# Minibinder replacements against a TlpA family protein disulfide reductase

The target was a bacterial TlpA family protein disulfide reductase.

Target sequence: MIESGNRVPDTRLLDRDGKRYALYDLLDRPTLVIVFKTTCSTCRLALPVYDRWRRYEPAVKVLAVSQDTPALTDGFYEDLGVGFETLYDEPPYAMSNAFGVIAVPSLALIEHGQVTWSGHGWVRAEAEELETLLATHAGRRPALVGADDLPVFKPG

Starting binder: MVSLSELKDELIKILKENGYDNPFISNEQLYKVSEHAVKFKYDEKDDDYYVSEEDAEKWLKYLKEQMGVN

Co-folded model of the target and the binder:
């Protein structure tokens, strides 16, 4: 994933109907981008946590980018009980490649076209750090639902 | 003595045996996760971190429990 301090590339993403969007047209506010795939066990653990972070909208937009089809993504969301604003990076994964995504989940907080925080896999301390940043943007206290039995580390 | 790189490689092997398709761990990520619980010693010659075999074994067991793997 692109490291903090770097500008994001303007890539294309698809909606569920195959309509193309330029990423820069979607970055009208601080935006947390979450790249995932439906076969990722770490994504299965992490996405329910990220779904709770939608509580910091509209100060921070939470945008999920699925590497799978809308149909597979819908089933994955249903299994997990989550719901995200979602775009798709299907083969040949142009957005994921441009962002340097090596493993999923991969996250970037983007402000003014620049990455201000990024990470991959599940590291509990990093998730707590990121939630604190999101809460600050919203003028709210972070829930810091301190790992309700969540593991310290689960790689992507 | 066990290196951070060796610990990483062993953990990747365990994850693959437990159904992870292409697990990815960087040395930096593993160090960050571990540094508050395990005393690593840096070796300048190898540009790597080392821990006793006893501490590595205990830490690896803990991480496996955290990840729900055996």
């Amino acid at each position: 994933m692109i490291e903090s301090g770097n500008r994001v590339p303007d890539t294309r993403l698809l909606d569920r109907d195959g309509k193309r969007y330029a990423l820069y047209d979607l970055l009208d506010r601080p935006t947390l981008v979450i790249v995932f795939k439906t076969t990722c066990s770490t994504c299965r653990l992490a996405l329910p946590v990220y779904d709770r972070w939608r509580r910091y909208e509209p100060a921070v937009k939470v945008l999920a980018v699925s590497q799978d089809t809308p149909a597979l993504t819908d089933g994955f969301y249903e299994d997990l009980g989550v719901g995200f604003e979602t775009l798709y990076d299907e083969p040949p994964y142009a957005m994921s490649n441009a962002f340097g995504v090596i493993a999923v989940p991969s996250l970037a907080l983007i402000e003014h076209g620049q990455v201000t925080w990024s990470g991959h896999g599940w590291v509990r301390a990093e998730a707590e750090e990121l939630e604190t940043l999101l809460a600050t943007h919203a003028g709210r206290r972070p829930a810091l639902v301190g790992a309700d039995d969540l593991p310290v580390f689960k790689p992507g | 003595m066990v290196s951070l790189s060796e610990l990483k490689d062993e953990l990747i092997k365990i994850l693959k045996e437990n159904g992870y398709d292409n697990p990815f761990i960087s040395n930096e990520q593993l160090y960050k996760v571990s540094e508050h619980a395990v005393k690593f010693k840096y070796d300048e010659k190898d540009d790597d971190y080392y821990v006793s075999e006893e501490d590595a074994e205990k830490w690896l067991k803990y991480l496996k429990e955290q990840m729900g793997v055996n």

Every structure here was predicted, and every binding outcome was computed from those models rather than measured.

## Design 1: Q29Y and Q66L

With Q29Y and Q66L in the starting binder, computed binding fell sharply. Both glutamines had donated hydrogen bonds to the target backbone, Q29 at H120 and Q66 at V152. Losing these may have mattered, but the variant could not be placed reliably, so its contacts were unknown.

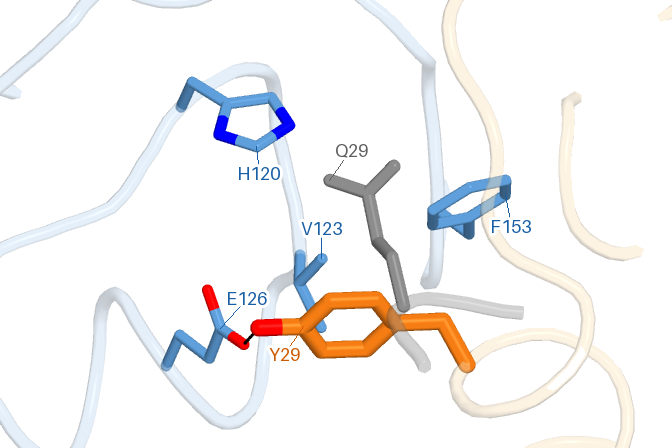
Q29Y near target H120, V123 and F153, with the old side chain gray, the new one orange and target residues blue. These views use one predicted model apiece and draw its polar contacts as dashes; the text goes by what most predictions agree on, which may be fewer bonds.

## Design 2: I25D

I25D was computed to be strongly unfavorable. The loop isoleucine had rested against target F153 and P155, and the aspartate variant yielded no dependable pose. A charged group was probably costly to bury against these nonpolar rings.

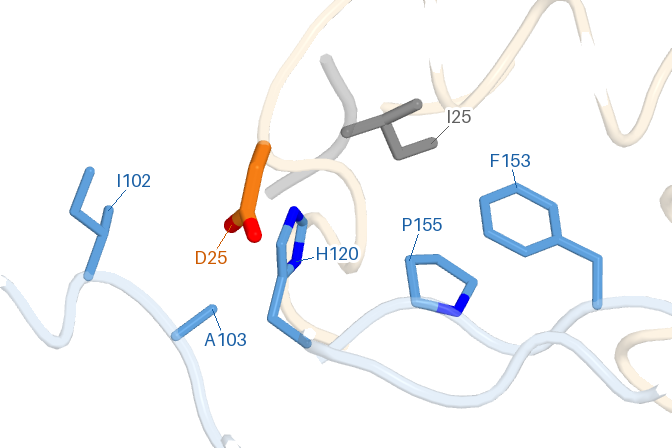
I25D laid onto the earlier design's pose, near target F153 and P155.

## Design 3: F24V

F24V raised computed binding greatly and became the current lead. Valine kept the loop's contacts with target I102, A103 and H120 and its backbone hydrogen bond to G156. Binder Y20 and P23 now reached target P155, and binder L30 met F153, although the L15 contact and Q66 hydrogen bond were lost. The smaller side chain may have let the loop settle closer.

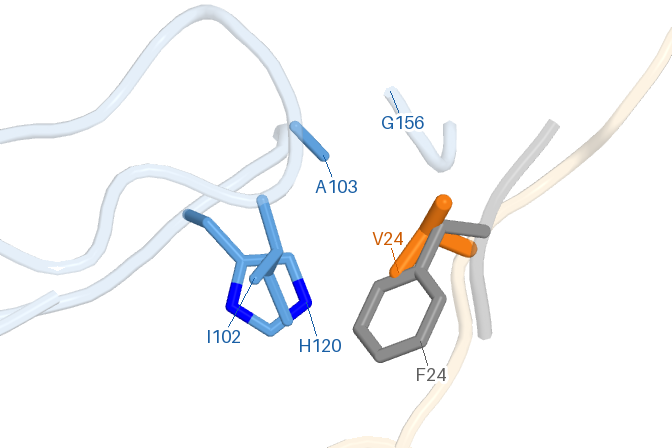
F24V beside target I102, A103, H120 and G156.

## Design 4: I25M and V33A

Computed binding went up with I25M and V33A, and both were carried forward. Methionine preserved the contacts with target F153 and P155. In helix 2, alanine touched only target V152, where valine had also reached V123 and F153. Binder L15, Y62 and L63 gained contacts, suggesting a better overall fit, though neither replacement was tested alone.

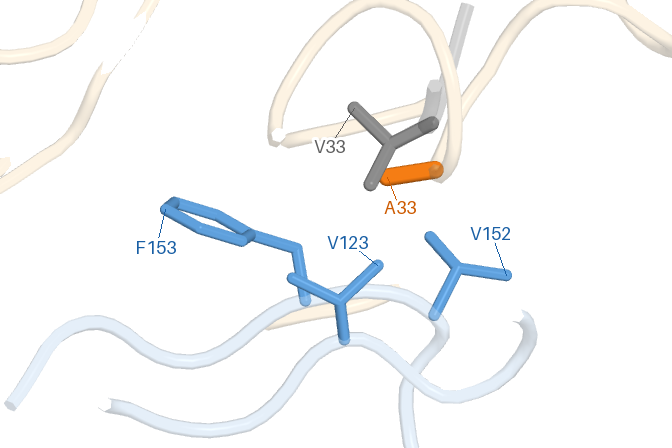
V33A facing target V123, V152 and F153.

## Design 5: Q66N and N70D

Q66N with N70D was computed to be favorable, and the pair joined the current lead. N66 formed a backbone-to-backbone hydrogen bond with target V152, and binder G68 added another with F153. N70 had lacked a stable partner, whereas D70 made a hydrogen bond to target S41 and a salt bridge with K154. The backbone pairing, the new charge or both could have outweighed the lost bridge between binder K32 and target E126.

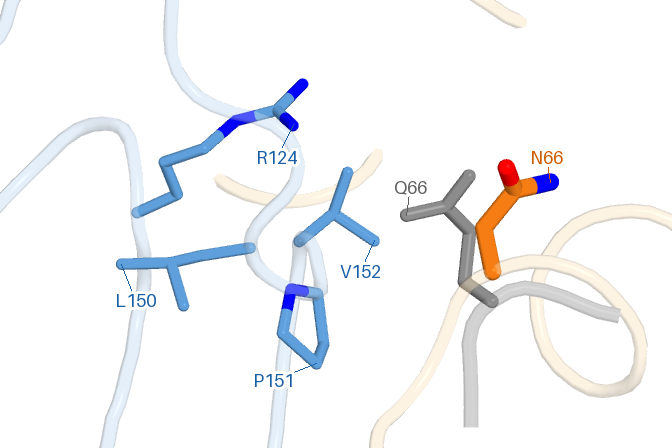
Q66N near target P151 and V152.

## Design 6: L15Y, E35I and L63M

Together, L15Y, E35I and L63M lowered computed binding. L15 had only grazed target P155, while tyrosine lay against P155 and F153 and hydrogen-bonded to the latter's backbone. Binder position 63 still met F153, and position 35 stayed off the interface. The likely cost was the loss of the backbone bonds from binder N66 and G68.

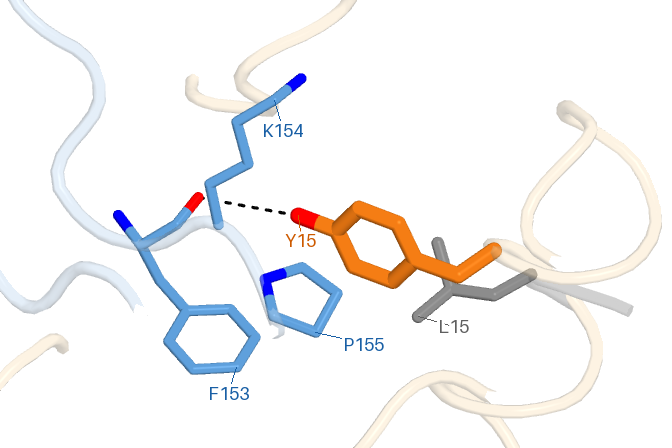
L15Y beside target F153, K154 and P155.

## Design 7: L63H and D70L

Computed binding dropped steeply with L63H and D70L. The more polar histidine only brushed target F153, where leucine had packed. L70 could not reproduce aspartate's bonds to target S41 and K154, and binder G68 lost its backbone bond. Either replacement could have been responsible.

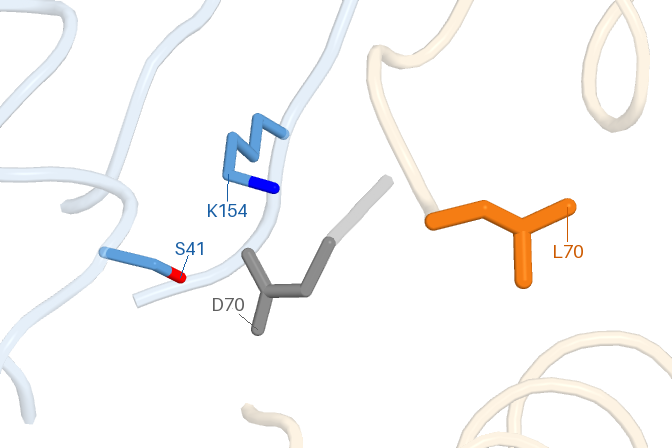
D70L near target S41 and K154.

## Design 8: L15Y

L15Y alone was computed to be unfavorable. Tyrosine again covered target F153 and P155, but binder M67 left F153, and the N66 and G68 backbone bonds disappeared. In this setting, the larger ring apparently displaced the binder's C-terminal segment.

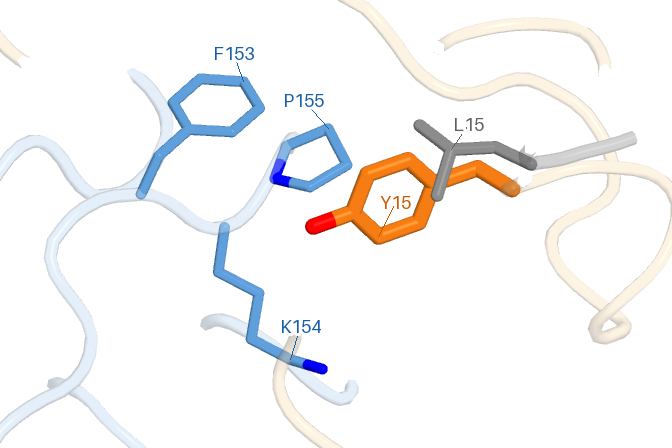
L15Y with target F153, K154 and P155.

## Design 9: V24L and M67L

V24L and M67L sent computed binding down. Each leucine kept the old contacts and added one, L24 with target H120 and L67 with target K154. However, binder N66, G68 and D70 all lost hydrogen bonds, which the extra packing seemingly did not repay.

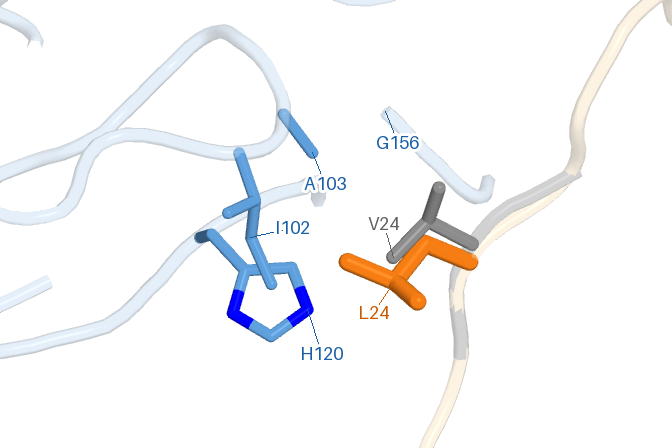
V24L beside target I102, A103 and H120.

## Design 10: P23S and A33V

The pairing of P23S with A33V was computed to be highly unfavorable. Serine gave up proline's contact with target P155. The restored valine pressed on target V123, V152 and F153, which alanine only skimmed, while binder V24, M25 and L30 each lost a contact. A looser loop or added bulk on helix 2 may have shifted the fit.

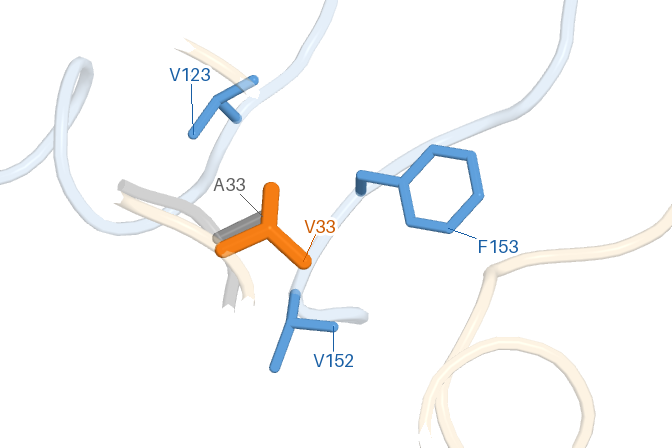
A33V facing target V123, V152 and F153.

## Design 11: L15Y, E17K and H36E

With L15Y, E17K and H36E, computed binding went far down. Y15 engaged target F153 and P155, and once more the binder's N66 and G68 backbone bonds were lost. Positions 17 and 36 had no lasting target contact before or after, so the contacts did not explain why the fall exceeded that of L15Y alone.

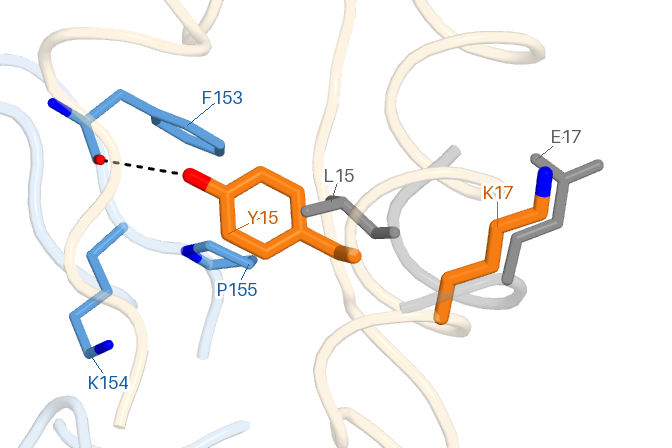
L15Y and E17K, shown with target F153, K154 and P155.

## Design 12: Y20I and L30W

Y20I and L30W brought a large drop in computed binding. Position 20 still touched target P155 and position 30 still touched target F153, while binder K32 stopped packing against target E126. These modest shifts left the result largely unexplained, though tryptophan may have been too bulky.

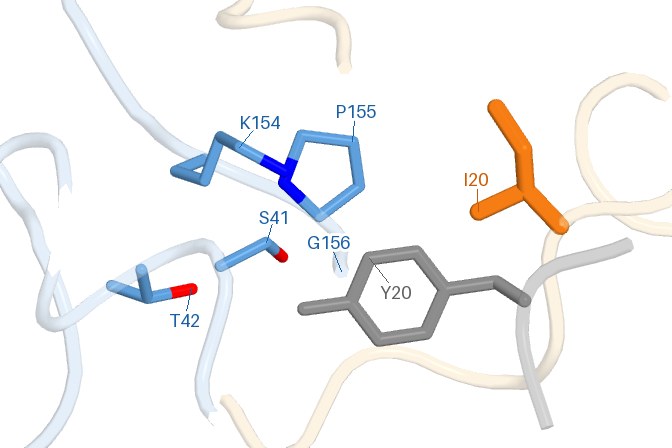
Y20I near target K154, P155 and G156.

## Design 13: M67Y and G68W

Introducing M67Y and G68W cut computed binding severely. M67 had packed against target F153 and G68 had bonded to its backbone, but the new aromatics made only glancing contact around target P151. Binder L63 also lost its packing and N66 its backbone bond, suggesting that this stretch could not accommodate both rings.

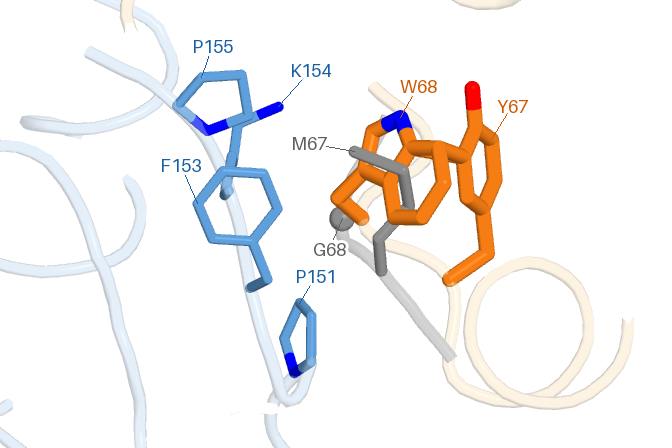
M67Y and G68W near target P151 and F153.

## Design 14: Q29N and M67I

Q29N with M67I was computed to be unfavorable. The shorter asparagine kept the hydrogen bond to the backbone of target H120, and isoleucine retained target F153 while adding P155. The contacts offered no clear reason for the decline.

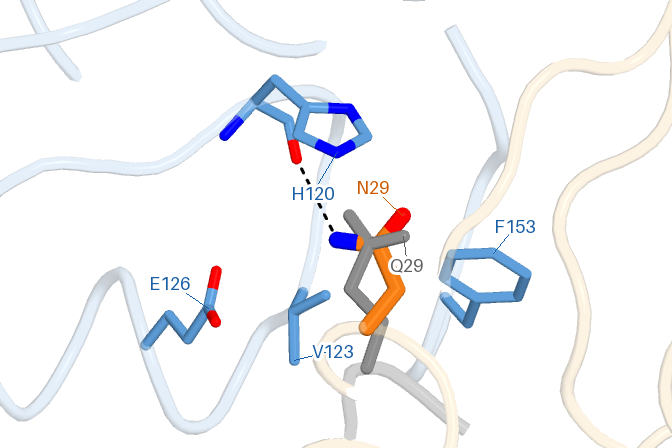
Q29N beside target H120, V123 and F153.

## Design 15: K32R, N66Y and G68Q

Computed binding declined with K32R, N66Y and G68Q. Arginine preserved lysine's salt bridge with target E129, and Y66 and Q68 kept their backbone bonds. Elsewhere, binder P23 and M25 came away from target P155, and binder V24 from A103, so weaker loop packing was a plausible cause.

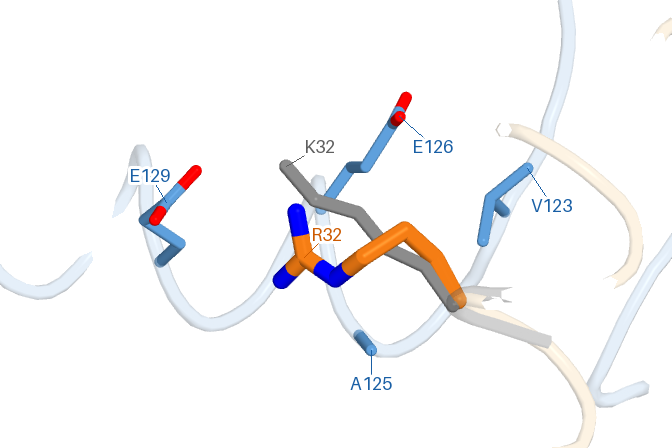
K32R near target E126 and E129.

## Design 16: L63M

L63M left computed binding essentially unchanged, and the current lead stayed in place. Methionine lay against target F153 as leucine had, consistent with this helix 3 site accepting either nonpolar side chain.

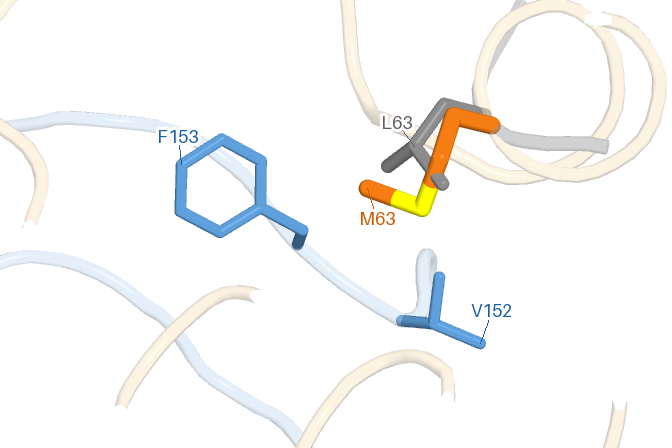
L63M beside target V152 and F153.

## Design 17: L15Y, S52T and L63M

Combining L15Y, S52T and L63M raised computed binding, and all three entered the current lead. Y15 covered target F153 and P155, M63 reached target V152 as well as F153, and binder L11 also met F153. Binder M67 lost its contact, but unlike in the earlier Y15 designs, the N66 and G68 backbone bonds survived.

Flexible methionine may have helped accommodate tyrosine, yet the same pair had been unfavorable alongside E35I. Position 52 made no persistent target contact, so the contacts did not reveal why this combination differed.

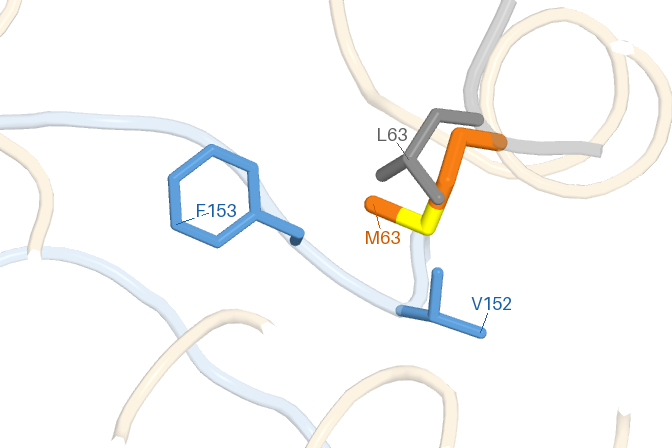
L63M with target V152 and F153.

## Design 18: N66F

N66F was computed to be very unfavorable. Phenylalanine touched target P151 and V152, but the backbone bonds from binder positions 66 and 68 vanished, along with M63's contact with V152. That lost pairing was the likely cause. Ring size alone did not explain it, since Y66 had kept both bonds in design 15.

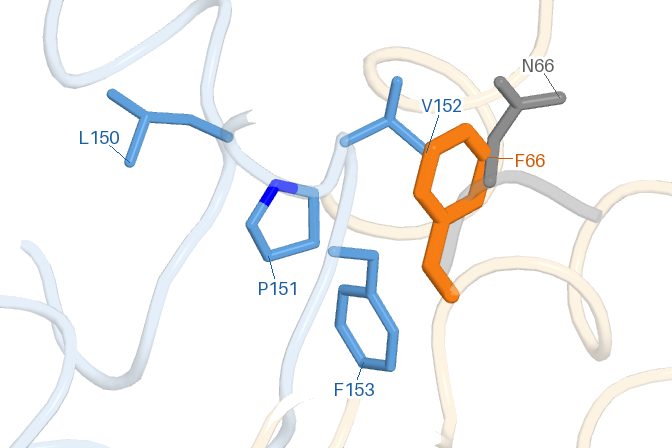
N66F near target P151, V152 and F153.

## The final binder and what the predictions favored

Design 17 was the best overall, with computed binding far above the start. It carried L15Y, F24V, I25M, V33A, S52T, L63M, Q66N and N70D.

Final sequence: MVSLSELKDELIKIYKENGYDNPVMSNEQLYKASEHAVKFKYDEKDDDYYVTEEDAEKWLKYMKENMGVD

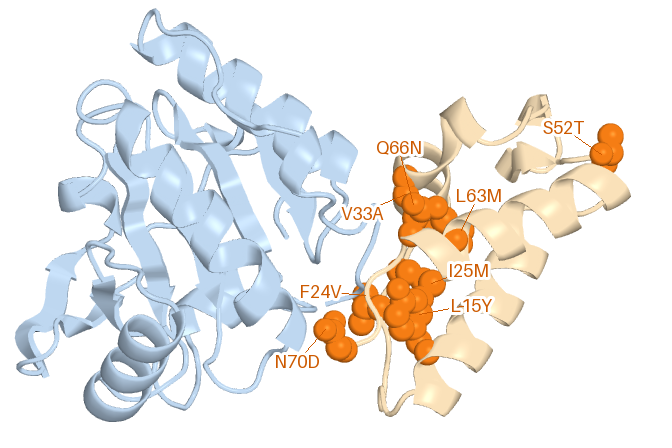
The final complex, with the target pale blue, the binder pale orange and side chains that differ from the start as orange spheres.

The predictions favored a largely nonpolar cradle around target V152, F153 and P155, built from binder L11, Y15, Y20, P23, M25, L30, A33, Y62 and M63. Against target I102 and A103, compact valine was preferred to phenylalanine at position 24. Position 25 called for a hydrophobic side chain, position 63 accepted leucine or methionine, and paired replacements pointed to a small residue at 33. Tyrosine at 15 was favored only in the combination that preserved the nearby backbone pairing.

That pairing, from binder N66 and G68 to target V152 and F153, was the most consistent feature: computed binding fell whenever it was disrupted. Other polar links came from an amide at 29 for the target H120 backbone, a positive charge at 32 near target E126 and E129, and an acid at 70 for target K154.

The predictions argued against aspartate at 25 and phenylalanine at 66. Less certainly, because they were tested in pairs, they also disfavored histidine at 63, leucine at 70 and large aromatics at 29, 30, 67 and 68. Extra side-chain contact did not improve computed binding when it came at the expense of the backbone pairing.